Mutating an antibody Fv against a kringle domain of apolipoprotein(a)

Our target was a kringle domain of human apolipoprotein(a): ECYHGNGQSYRGTYSTTVTGRTCQAWSSMTPHSHSRTPEYYPNAGLIMNYCRNPDAVAAPYCYTRDPGVRWEYCNLTQC

Our starting binder was this antibody Fv: VH: EVQLVQSGAEVKKPGASVKVSCKASGYTFTEYMMHWVRQAPGQGLEWIGGIDLEDGKTIYRRKFQGRVTMTADTSTSTVYMELSSLRSEDTAVYYCARDKNGALAYWGQGTLVTVSS VL: DVQVTQSPSSLSASVGDRVTITCRSSQSFPKNGPDIPFSWYLHKPGKAPQLLIYEASKRASGVPDRFSGSGSGTDFTLTISSLQPEDFATYYCMQNFAIRPTFGQGTKVEIK

Structure prediction before any mutation:
């Protein structure tokens, strides 16, 4: 599974980071509180805990379920 | 309105334990982590640890590992921090704080713990 | 652990002065990441700390616009553009990206 460009258009269901961590749900504020929610980014596909890129950063990412690691890029490759 | 109300001041002897409470209101208790921070006299702010109130997982600063336990009672929206084997260096004001956007946005009023022989 | 070194440890200033406080992180934060969880706090004796700046540069609700934050990588700055009487306090930065949050040592801003 791969993403185009910087992955802002990625809408797959992958939910694991480059280090094997599980993604935190976008609607959740625990363990990491953040502002990238479906309410504020309604067109970014912030569904469940799927890897996404609402901010135009380098690649799809997520906040992690590990309270000691805030966010990571996901284990996805560019097409 | 988010409010964090802590238990009152404590005086303890070296070697004892203290348990400080922090009652939360004005938001859904389990949606955010709760953190504990202290300030000893003449010192800066020091993060002690935090608890994920959704699943109960904790993370502690290494120097407190083994001496601190953080717990919660969701039925009363209260977080507890217990610090054992107290020393005079543990004399400090202890704060609970709730995060928002990766920062500690809401703070309790502080609880003075004095450890003296 | 990530260490954050804050400078100066204290300074004396007058009302109306521009004040600059810096923090340096022992590890570089990603410059082009989704956020930079670096924050600044004001603390007065007998009161709880007050959040001033989150995500390195964003003012918390109710914080006057004379407070601004900037920085990326390892170097972060809090600026008070025109110091007011209520701004004499101790200021702390905090990083919350790496494994465990850490505060800088504090900067006491005293009246000259």
């Amino acid at each position: 599974e791969c993403y185009h460009g910087n992955g802002q258009s990625y809408r797959g269901t992958y939910s694991t980071t480059v280090t094997g961590r599980t993604c935190q749900a976008w609607s959740s504020m625990t363990p990491h509180s953040h502002s990238r929610t479906p309410e504020y980014y309604p067109n970014a596909g912030l569904i469940m805990n799927y890897c996404r890129n609402p901010d135009a950063v380098a690649a799809p990412y997520c906040y992690t379920r590990d309270p000691g690691v805030r966010w990571e890029y996901c284990n996805l490759t560019q097409c | 309105e988010v409010q964090l109300v802590q238990s009152g001041a404590e005086v303890k002897k070296p070697g004892a334990s203290v348990k400080v409470s922090c009652k939360a209101s004005g938001y859904t208790f389990t949606e955010y982590m709760m953190h504990w921070v202290r300030q000893a006299p003449g010192q800066g702010l020091e993060w002690i640890g935090g608890i994920d109130l959704e699943d109960g997982k904790t993370i502690y600063r290494r120097k407190f590992q083994g001496r601190v336990t953080m717990t919660a009672d969701t039925s009363t929206s209260t977080v507890y921090m217990e610090l054992s084997s107290l020393r005079s260096e543990d004399t400090a004001v202890y704060y609970c704080a709730r995060d928002k956007n990766g920062a500690l946005a809401y703070w309790g009023q502080g609880t003075l713990v004095t450890v003296s022989s | 652990d990530v260490q954050v070194t804050q400078s100066p440890s204290s300074l004396s200033a007058s009302v109306g002065d521009r004040v600059t406080i810096t923090c340096r992180s022992s590890q570089s934060f990603p410059k082009n990441g989704p956020d930079i969880p670096f924050s600044w706090y004001l603390h007065k004796p007998g009161k709880a700390p007050q959040l001033l700046i989150y995500e390195a540069s964003k003012r918390a609700s109710g914080v006057p616009d004379r407070f601004s934050g900037s920085g990326s990588g390892t170097d972060f700055t809090l600026t008070i553009s025109s110091l007011q009487p209520e701004d004499f306090a101790t200021y702390y930065c905090m990083q919350n990206f790496a494994i465990r949050p850490t505060f800088g040592q504090g900067t006491k801003v005293e009246i000259k």

Binder residues carry the label VH or VL and are numbered sequentially along each chain, not by an antibody scheme. Every structure and outcome I describe was predicted by a model, and none was verified by measurement.

The site took in a target loop from Ser28 to Arg36, another from Pro67 to Arg70, and a largely aromatic patch around Val57, Tyr61, Tyr63, Trp71 and Tyr73. At the start, the VH loops mainly addressed the first of these, with CDR-H3 hydrogen bonding to target Ser33. CDR-L1 lay over the aromatic patch, and CDR-L3 reached target Gly68 and Trp71. Each candidate was made from, and compared with, the best design so far, which I will call the reference.

We began with VL Pro34Val, and predicted affinity probably worsened. The proline had rested against target Val57, Tyr61 and Trp71, with a backbone hydrogen bond to Arg36. Valine kept all of this and reached Tyr63 too, but VL Pro30 left target Trp71, and VH Asn101 lost its bond to target Ser35. Proline's rigid ring may have helped shape the loop, and it stayed.

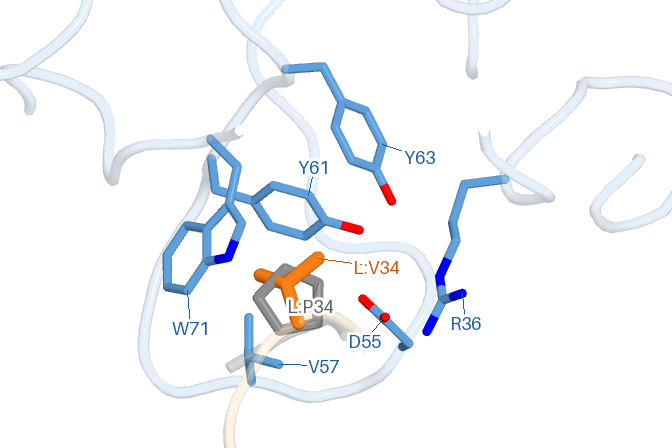
VL Pro34Val, with the old side chain in gray, the new in orange, and target residues including Tyr61, Tyr63 and Trp71 in blue. Throughout, dashed lines are the polar contacts of just the one model drawn; the text counts only contacts that most of the models share.

The candidate VH Asp52Asn/VL Gly33Ala behaved in the model as an improved binder and became the reference. The neutral asparagine still touched target Thr30, but gave up a hydrogen bond to it, contact with Pro31 and a salt bridge to Arg65. Alanine settled against target Trp71, which glycine had only grazed. Nearby, VL Asp35 gained a salt bridge to target Arg36, contact with Tyr63 and a backbone hydrogen bond to Trp71. Those gains may have outweighed the losses, though we cannot credit either mutation alone.

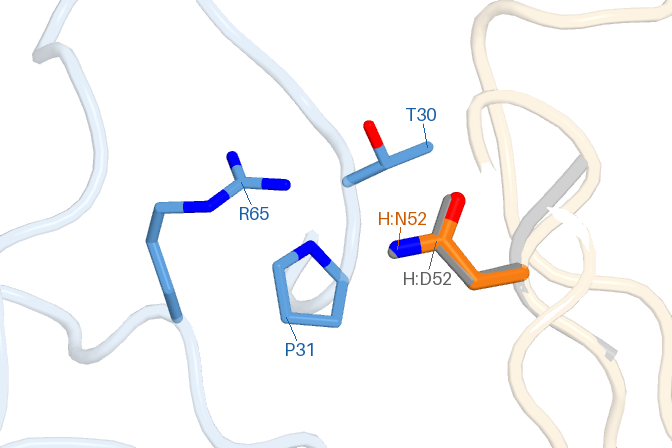
VH Asp52Asn beside target Thr30, Pro31 and Arg65.

VL Phe29Ile seemed not to matter for predicted binding. Neither side chain made lasting contact with the target, which may explain why one hydrophobic residue could stand in for another despite some shifts elsewhere. The reference stood.

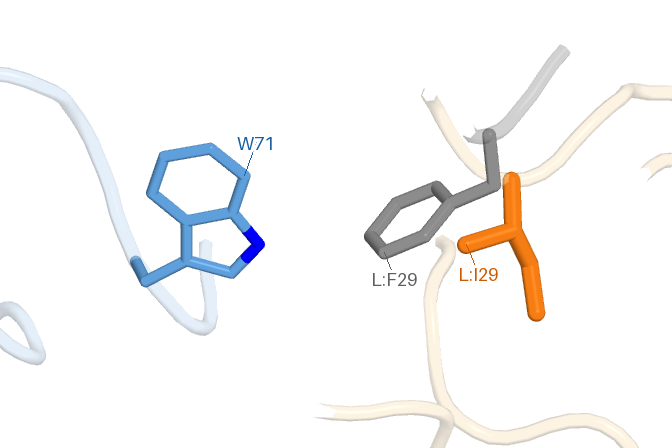
VL Phe29Ile with target Trp71.

With VH Lys100Glu, computed affinity was maintained, and the reference kept its lysine. That residue had brushed target Ser33, while glutamate bonded to it through the backbone. Neither formed a salt bridge, perhaps the reason that reversing the charge did so little.

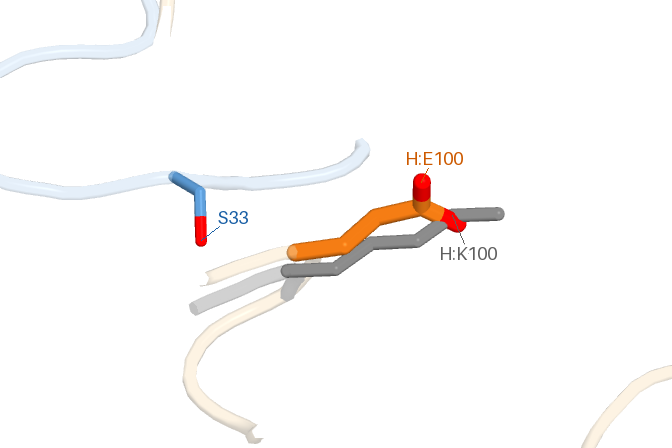
VH Lys100Glu beside target Ser33.

VL Ala98Asp was modelled as a binder equivalent to the reference and was not kept. Alanine had skimmed target Gly68, and aspartate skimmed both Pro67 and Gly68, neither of which offered its carboxylate a positive partner.

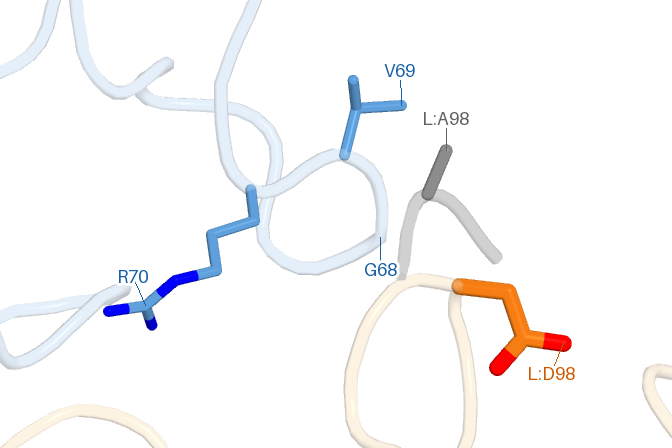
VL Ala98Asp with target Gly68, Val69 and Arg70.

VH Lys100Glu/VL Ile99Gly seemed to hurt predicted binding slightly and was dropped. Glutamate again made its backbone bond to target Ser33. Isoleucine had been in faint contact with target Gly68, and glycine was similarly faint against Pro67, while VL Asp35 lost its backbone bond to target Trp71. Since the glutamate alone had been neutral, suspicion falls on the glycine, which may have loosened CDR-L3.

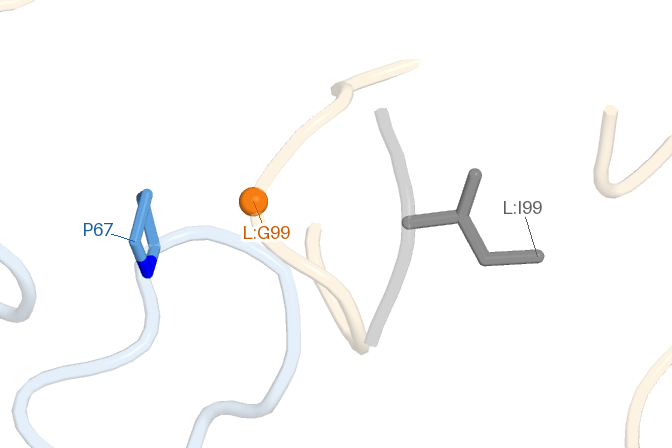
VL Ile99Gly near target Pro67, with the old binder laid onto the new pose.

Next came VL Ala98Gly, and expected affinity held level. With or without its methyl group, this position lay at the fringe of target Gly68. Added contacts, from VL Pro34 to target Tyr73 and from VL Ile99 to target Gly68, were not enough to displace the reference.

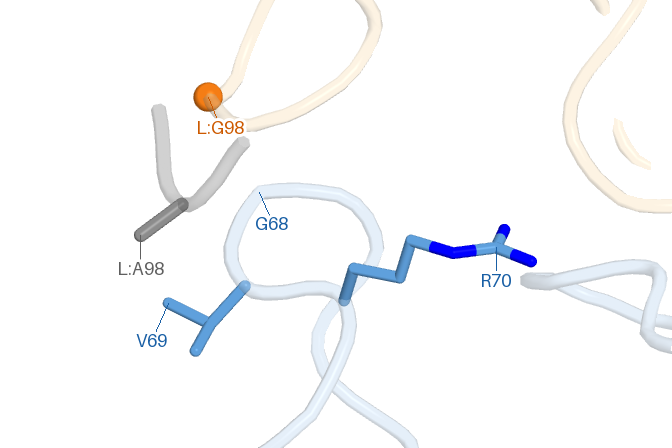
VL Ala98Gly beside target Gly68, Val69 and Arg70.

The candidate VL Asn32Ser was predicted to bind much like the reference, which remained in place. Both small polar residues only grazed target Val57 and Tyr73. VL Asp35 lost its salt bridge to target Arg36 at no evident cost, a caution against leaning on any single contact.

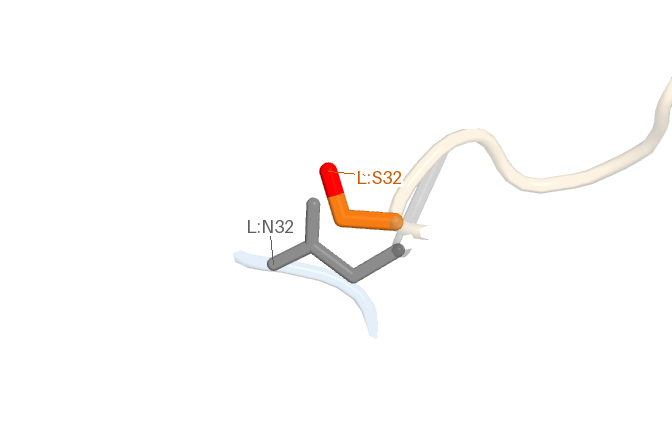
VL Asn32Ser, with no target residue close enough to be drawn.

VL Ala33Ile appeared to make no difference to modelled binding and was set aside. Both residues leaned on target Trp71. With isoleucine, neighbouring residues in the loop reached target Tyr73, while VL Asp35 lost its packing against target Arg70. There was apparently room for more bulk, but no reward for it.

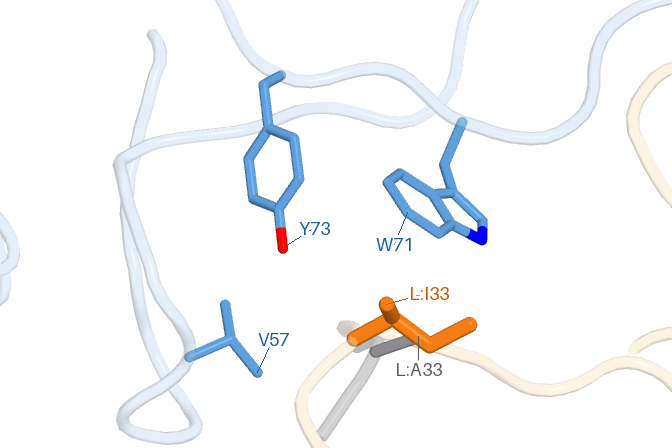
VL Ala33Ile with target Val57, Trp71 and Tyr73.

With VL Ala98Ser, predicted affinity improved slightly, giving us a new reference. Serine touched target Gly68 as lightly as alanine had, and the only new contact was between VL Asp35 and target Trp71. The hydroxyl made no hydrogen bond to the target, so the contacts leave this small gain largely unexplained.

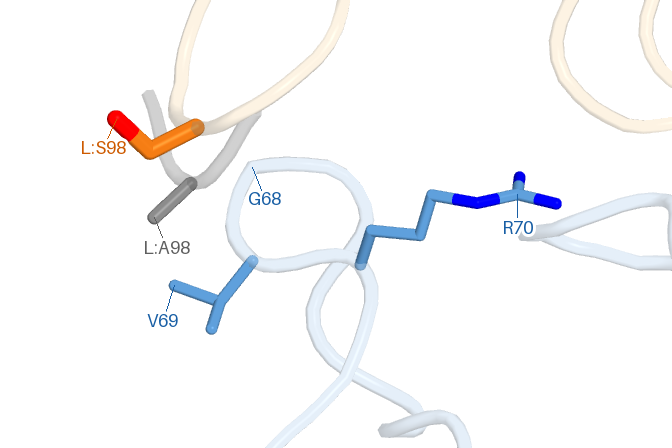
VL Ala98Ser near target Gly68, Val69 and Arg70.

The candidate VH Lys100Glu/VL Ala33Gly/VL Pro101Phe behaved as a better binder in the model, and all three mutations were carried forward. Glutamate preserved the backbone bond that lysine by now made to target Ser33. The return to glycine left only light contact with target Val57, Trp71 and Tyr73, and neither residue at VL 101 steadily touched the target. Elsewhere, VH Ile59 met target Pro67 and VL Phe97 met target Val69 and Arg70, while VL Pro37 eased away from that arginine.

Replacing a constrained proline with a large aromatic residue might have reshaped CDR-L3 against this target loop. That remains an inference, because VL Pro101Phe was never tried alone.

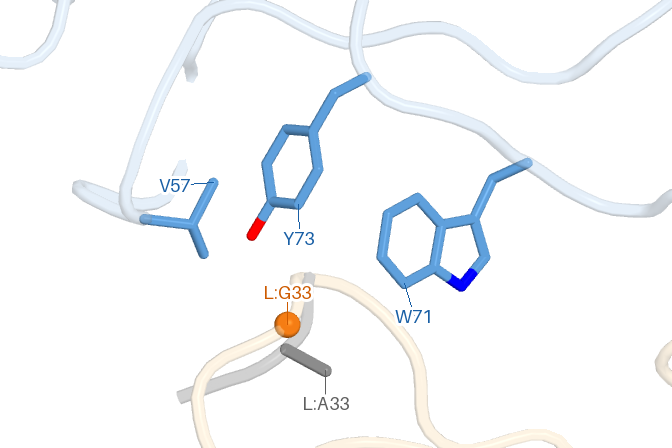
VL Ala33Gly beside target Val57, Trp71 and Tyr73.

VL Phe97Trp seemed to help predicted binding slightly and entered the reference. Tryptophan retained phenylalanine's contacts with target Val69 and Arg70, including the backbone-to-backbone hydrogen bond with Arg70, and also reached Trp71. Its broader ring system plausibly covered more of the aromatic patch without disturbing the rest of the interface.

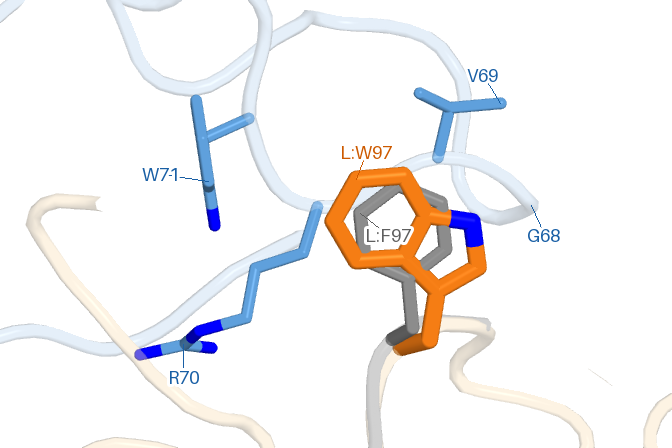
VL Phe97Trp with target Val69, Arg70 and Trp71.

With VL Asn96Leu/VL Ile99Asn, computed affinity worsened slightly, and the reference stood. VL 96 stayed at the edge of target Arg70. By this stage, VL Ile99 was nestled against target Pro31, His32 and Pro67, and asparagine exchanged that packing for hydrogen bonds to the backbones of the prolines. VH Met33 and VH Ile59 also lost their hold on those target prolines. Polar bonds may have been a poor trade for nonpolar contact here, although the leucine could share the blame.

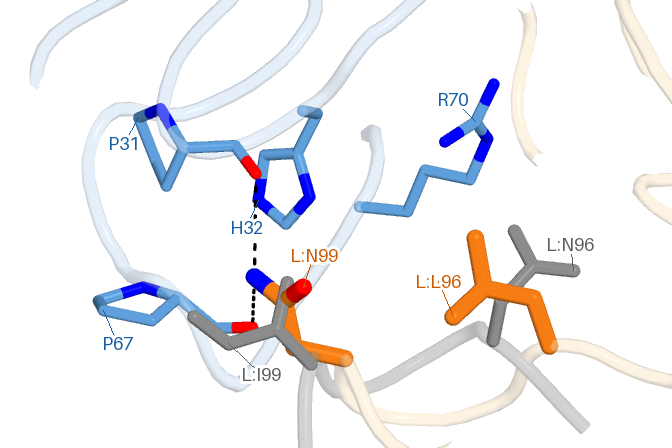
VL Asn96Leu/VL Ile99Asn with target Pro31, His32, Pro67 and Arg70.

VL Pro37Trp came out of the model as a severely compromised binder and was rejected. Tryptophan pressed against target Arg70, which proline had only brushed, yet VL Asp35 lost its backbone bond to target Trp71. Putting so much bulk in place of a compact, rigid residue may have distorted CDR-L1. More contact at the mutated position was no guarantee of a better design.

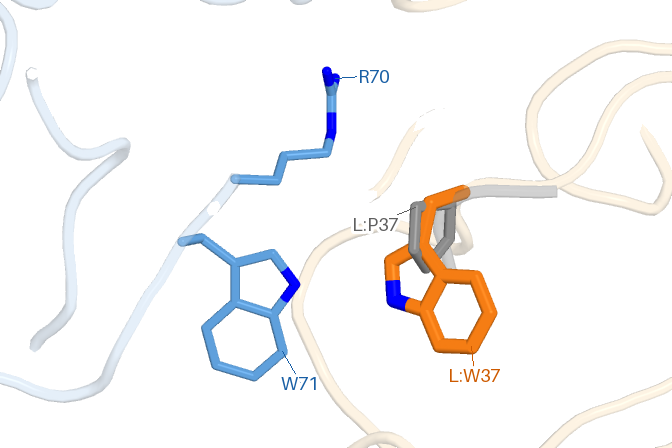
VL Pro37Trp beside target Arg70 and Trp71.

VH Met33Trp seemed to leave expected binding unchanged, so methionine stayed. It had rested on target Pro31, and tryptophan added contact with Thr30 and a hydrogen bond to the Pro31 backbone. The contacts do not tell us why these additions brought no benefit.

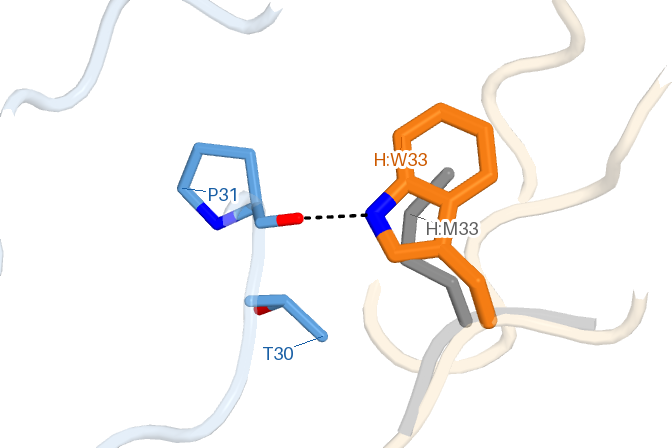
VH Met33Trp with target Thr30 and Pro31.

With VL Ile99Gly on its own, predicted affinity fell sharply, and the reference kept its isoleucine. Glycine gave up the packing against target Pro31, His32 and Pro67 and the backbone bond to Pro67, leaving just a trace of contact with Pro67 and Gly68. The bonds from VL Asp35 to target Trp71 and from VH Asn101 to target Ser35 also went. Recall that the earlier candidate carrying this mutation suffered only slightly, when isoleucine hardly reached the target. Now that it bridged two target loops, there was presumably much more to lose.

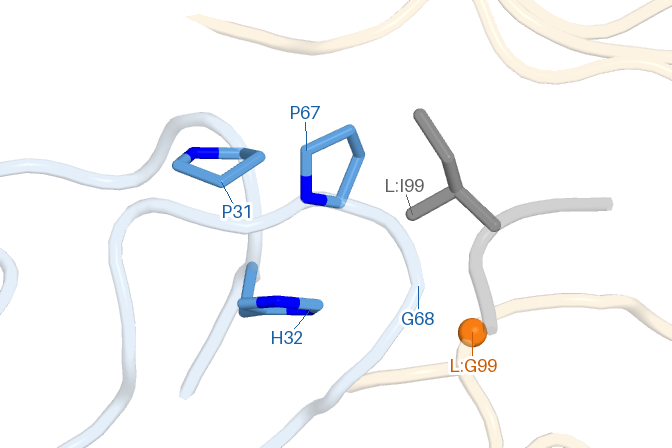
VL Ile99Gly with target Pro31, His32, Pro67 and Gly68.

VH Tyr32Arg was modelled as a binder on a par with the reference and was not adopted. Both residues lay against target Met29, suggesting that the long aliphatic stem of arginine could substitute for the aromatic ring.

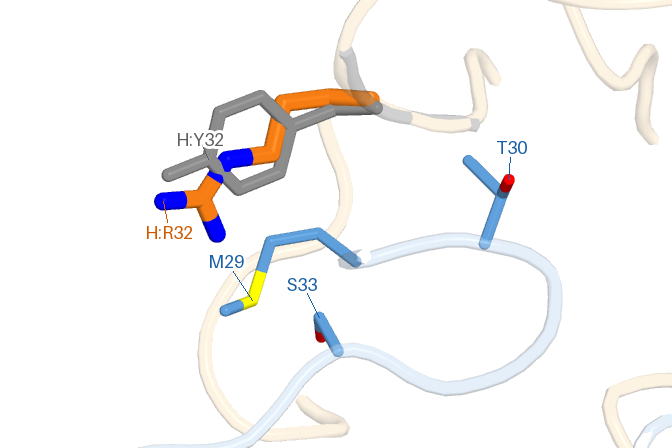
VH Tyr32Arg beside target Met29, Thr30 and Ser33.

The best design overall was therefore the reference established by VL Phe97Trp: VH: EVQLVQSGAEVKKPGASVKVSCKASGYTFTEYMMHWVRQAPGQGLEWIGGINLEDGKTIYRRKFQGRVTMTADTSTSTVYMELSSLRSEDTAVYYCARDENGALAYWGQGTLVTVSS VL: DVQVTQSPSSLSASVGDRVTITCRSSQSFPKNGPDIPFSWYLHKPGKAPQLLIYEASKRASGVPDRFSGSGSGTDFTLTISSLQPEDFATYYCMQNWSIRFTFGQGTKVEIK

It differed from the start by VH Asp52Asn/Lys100Glu and VL Phe97Trp/Ala98Ser/Pro101Phe, with VL 33 back at its original glycine. It was predicted to bind far better than the starting Fv, and its interface was modelled with confidence.

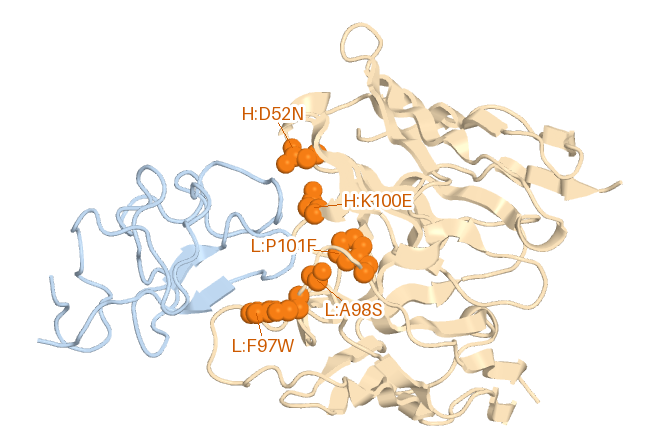
The whole final complex, with the target in pale blue, the binder in pale orange and the side chains that differ from the start as orange spheres.

So what does this target want from a binder? In CDR-L3, the predictions favor a hydrophobic side chain, here isoleucine, at VL 99 to span target Pro31, His32 and Pro67, and a large aromatic at VL 97 to cover Val69, Arg70 and Trp71, with tryptophan slightly ahead of phenylalanine. Serine had a small edge at VL 98. In CDR-L1, they favor proline at VL 37 and probably at VL 34, flanking VL Asp35. That aspartate was never mutated, but it paired with target Arg36 and Arg70, and every candidate that lost its backbone bond to target Trp71 fared worse.

On the VH side, the favored design held target Ser33 through hydrogen bonds from CDR-H3, largely from the backbone. VH 32 and 33, like VL 29, 32 and 33, tolerated the replacements tried. VH Asn52, VH Glu100 and VL Phe101 were favored only in combinations, so their separate worth is unknown. Above all, the predictions argue against stripping the side chain from VL 99, putting a bulky ring at VL 37, or assuming that an added contact will strengthen binding.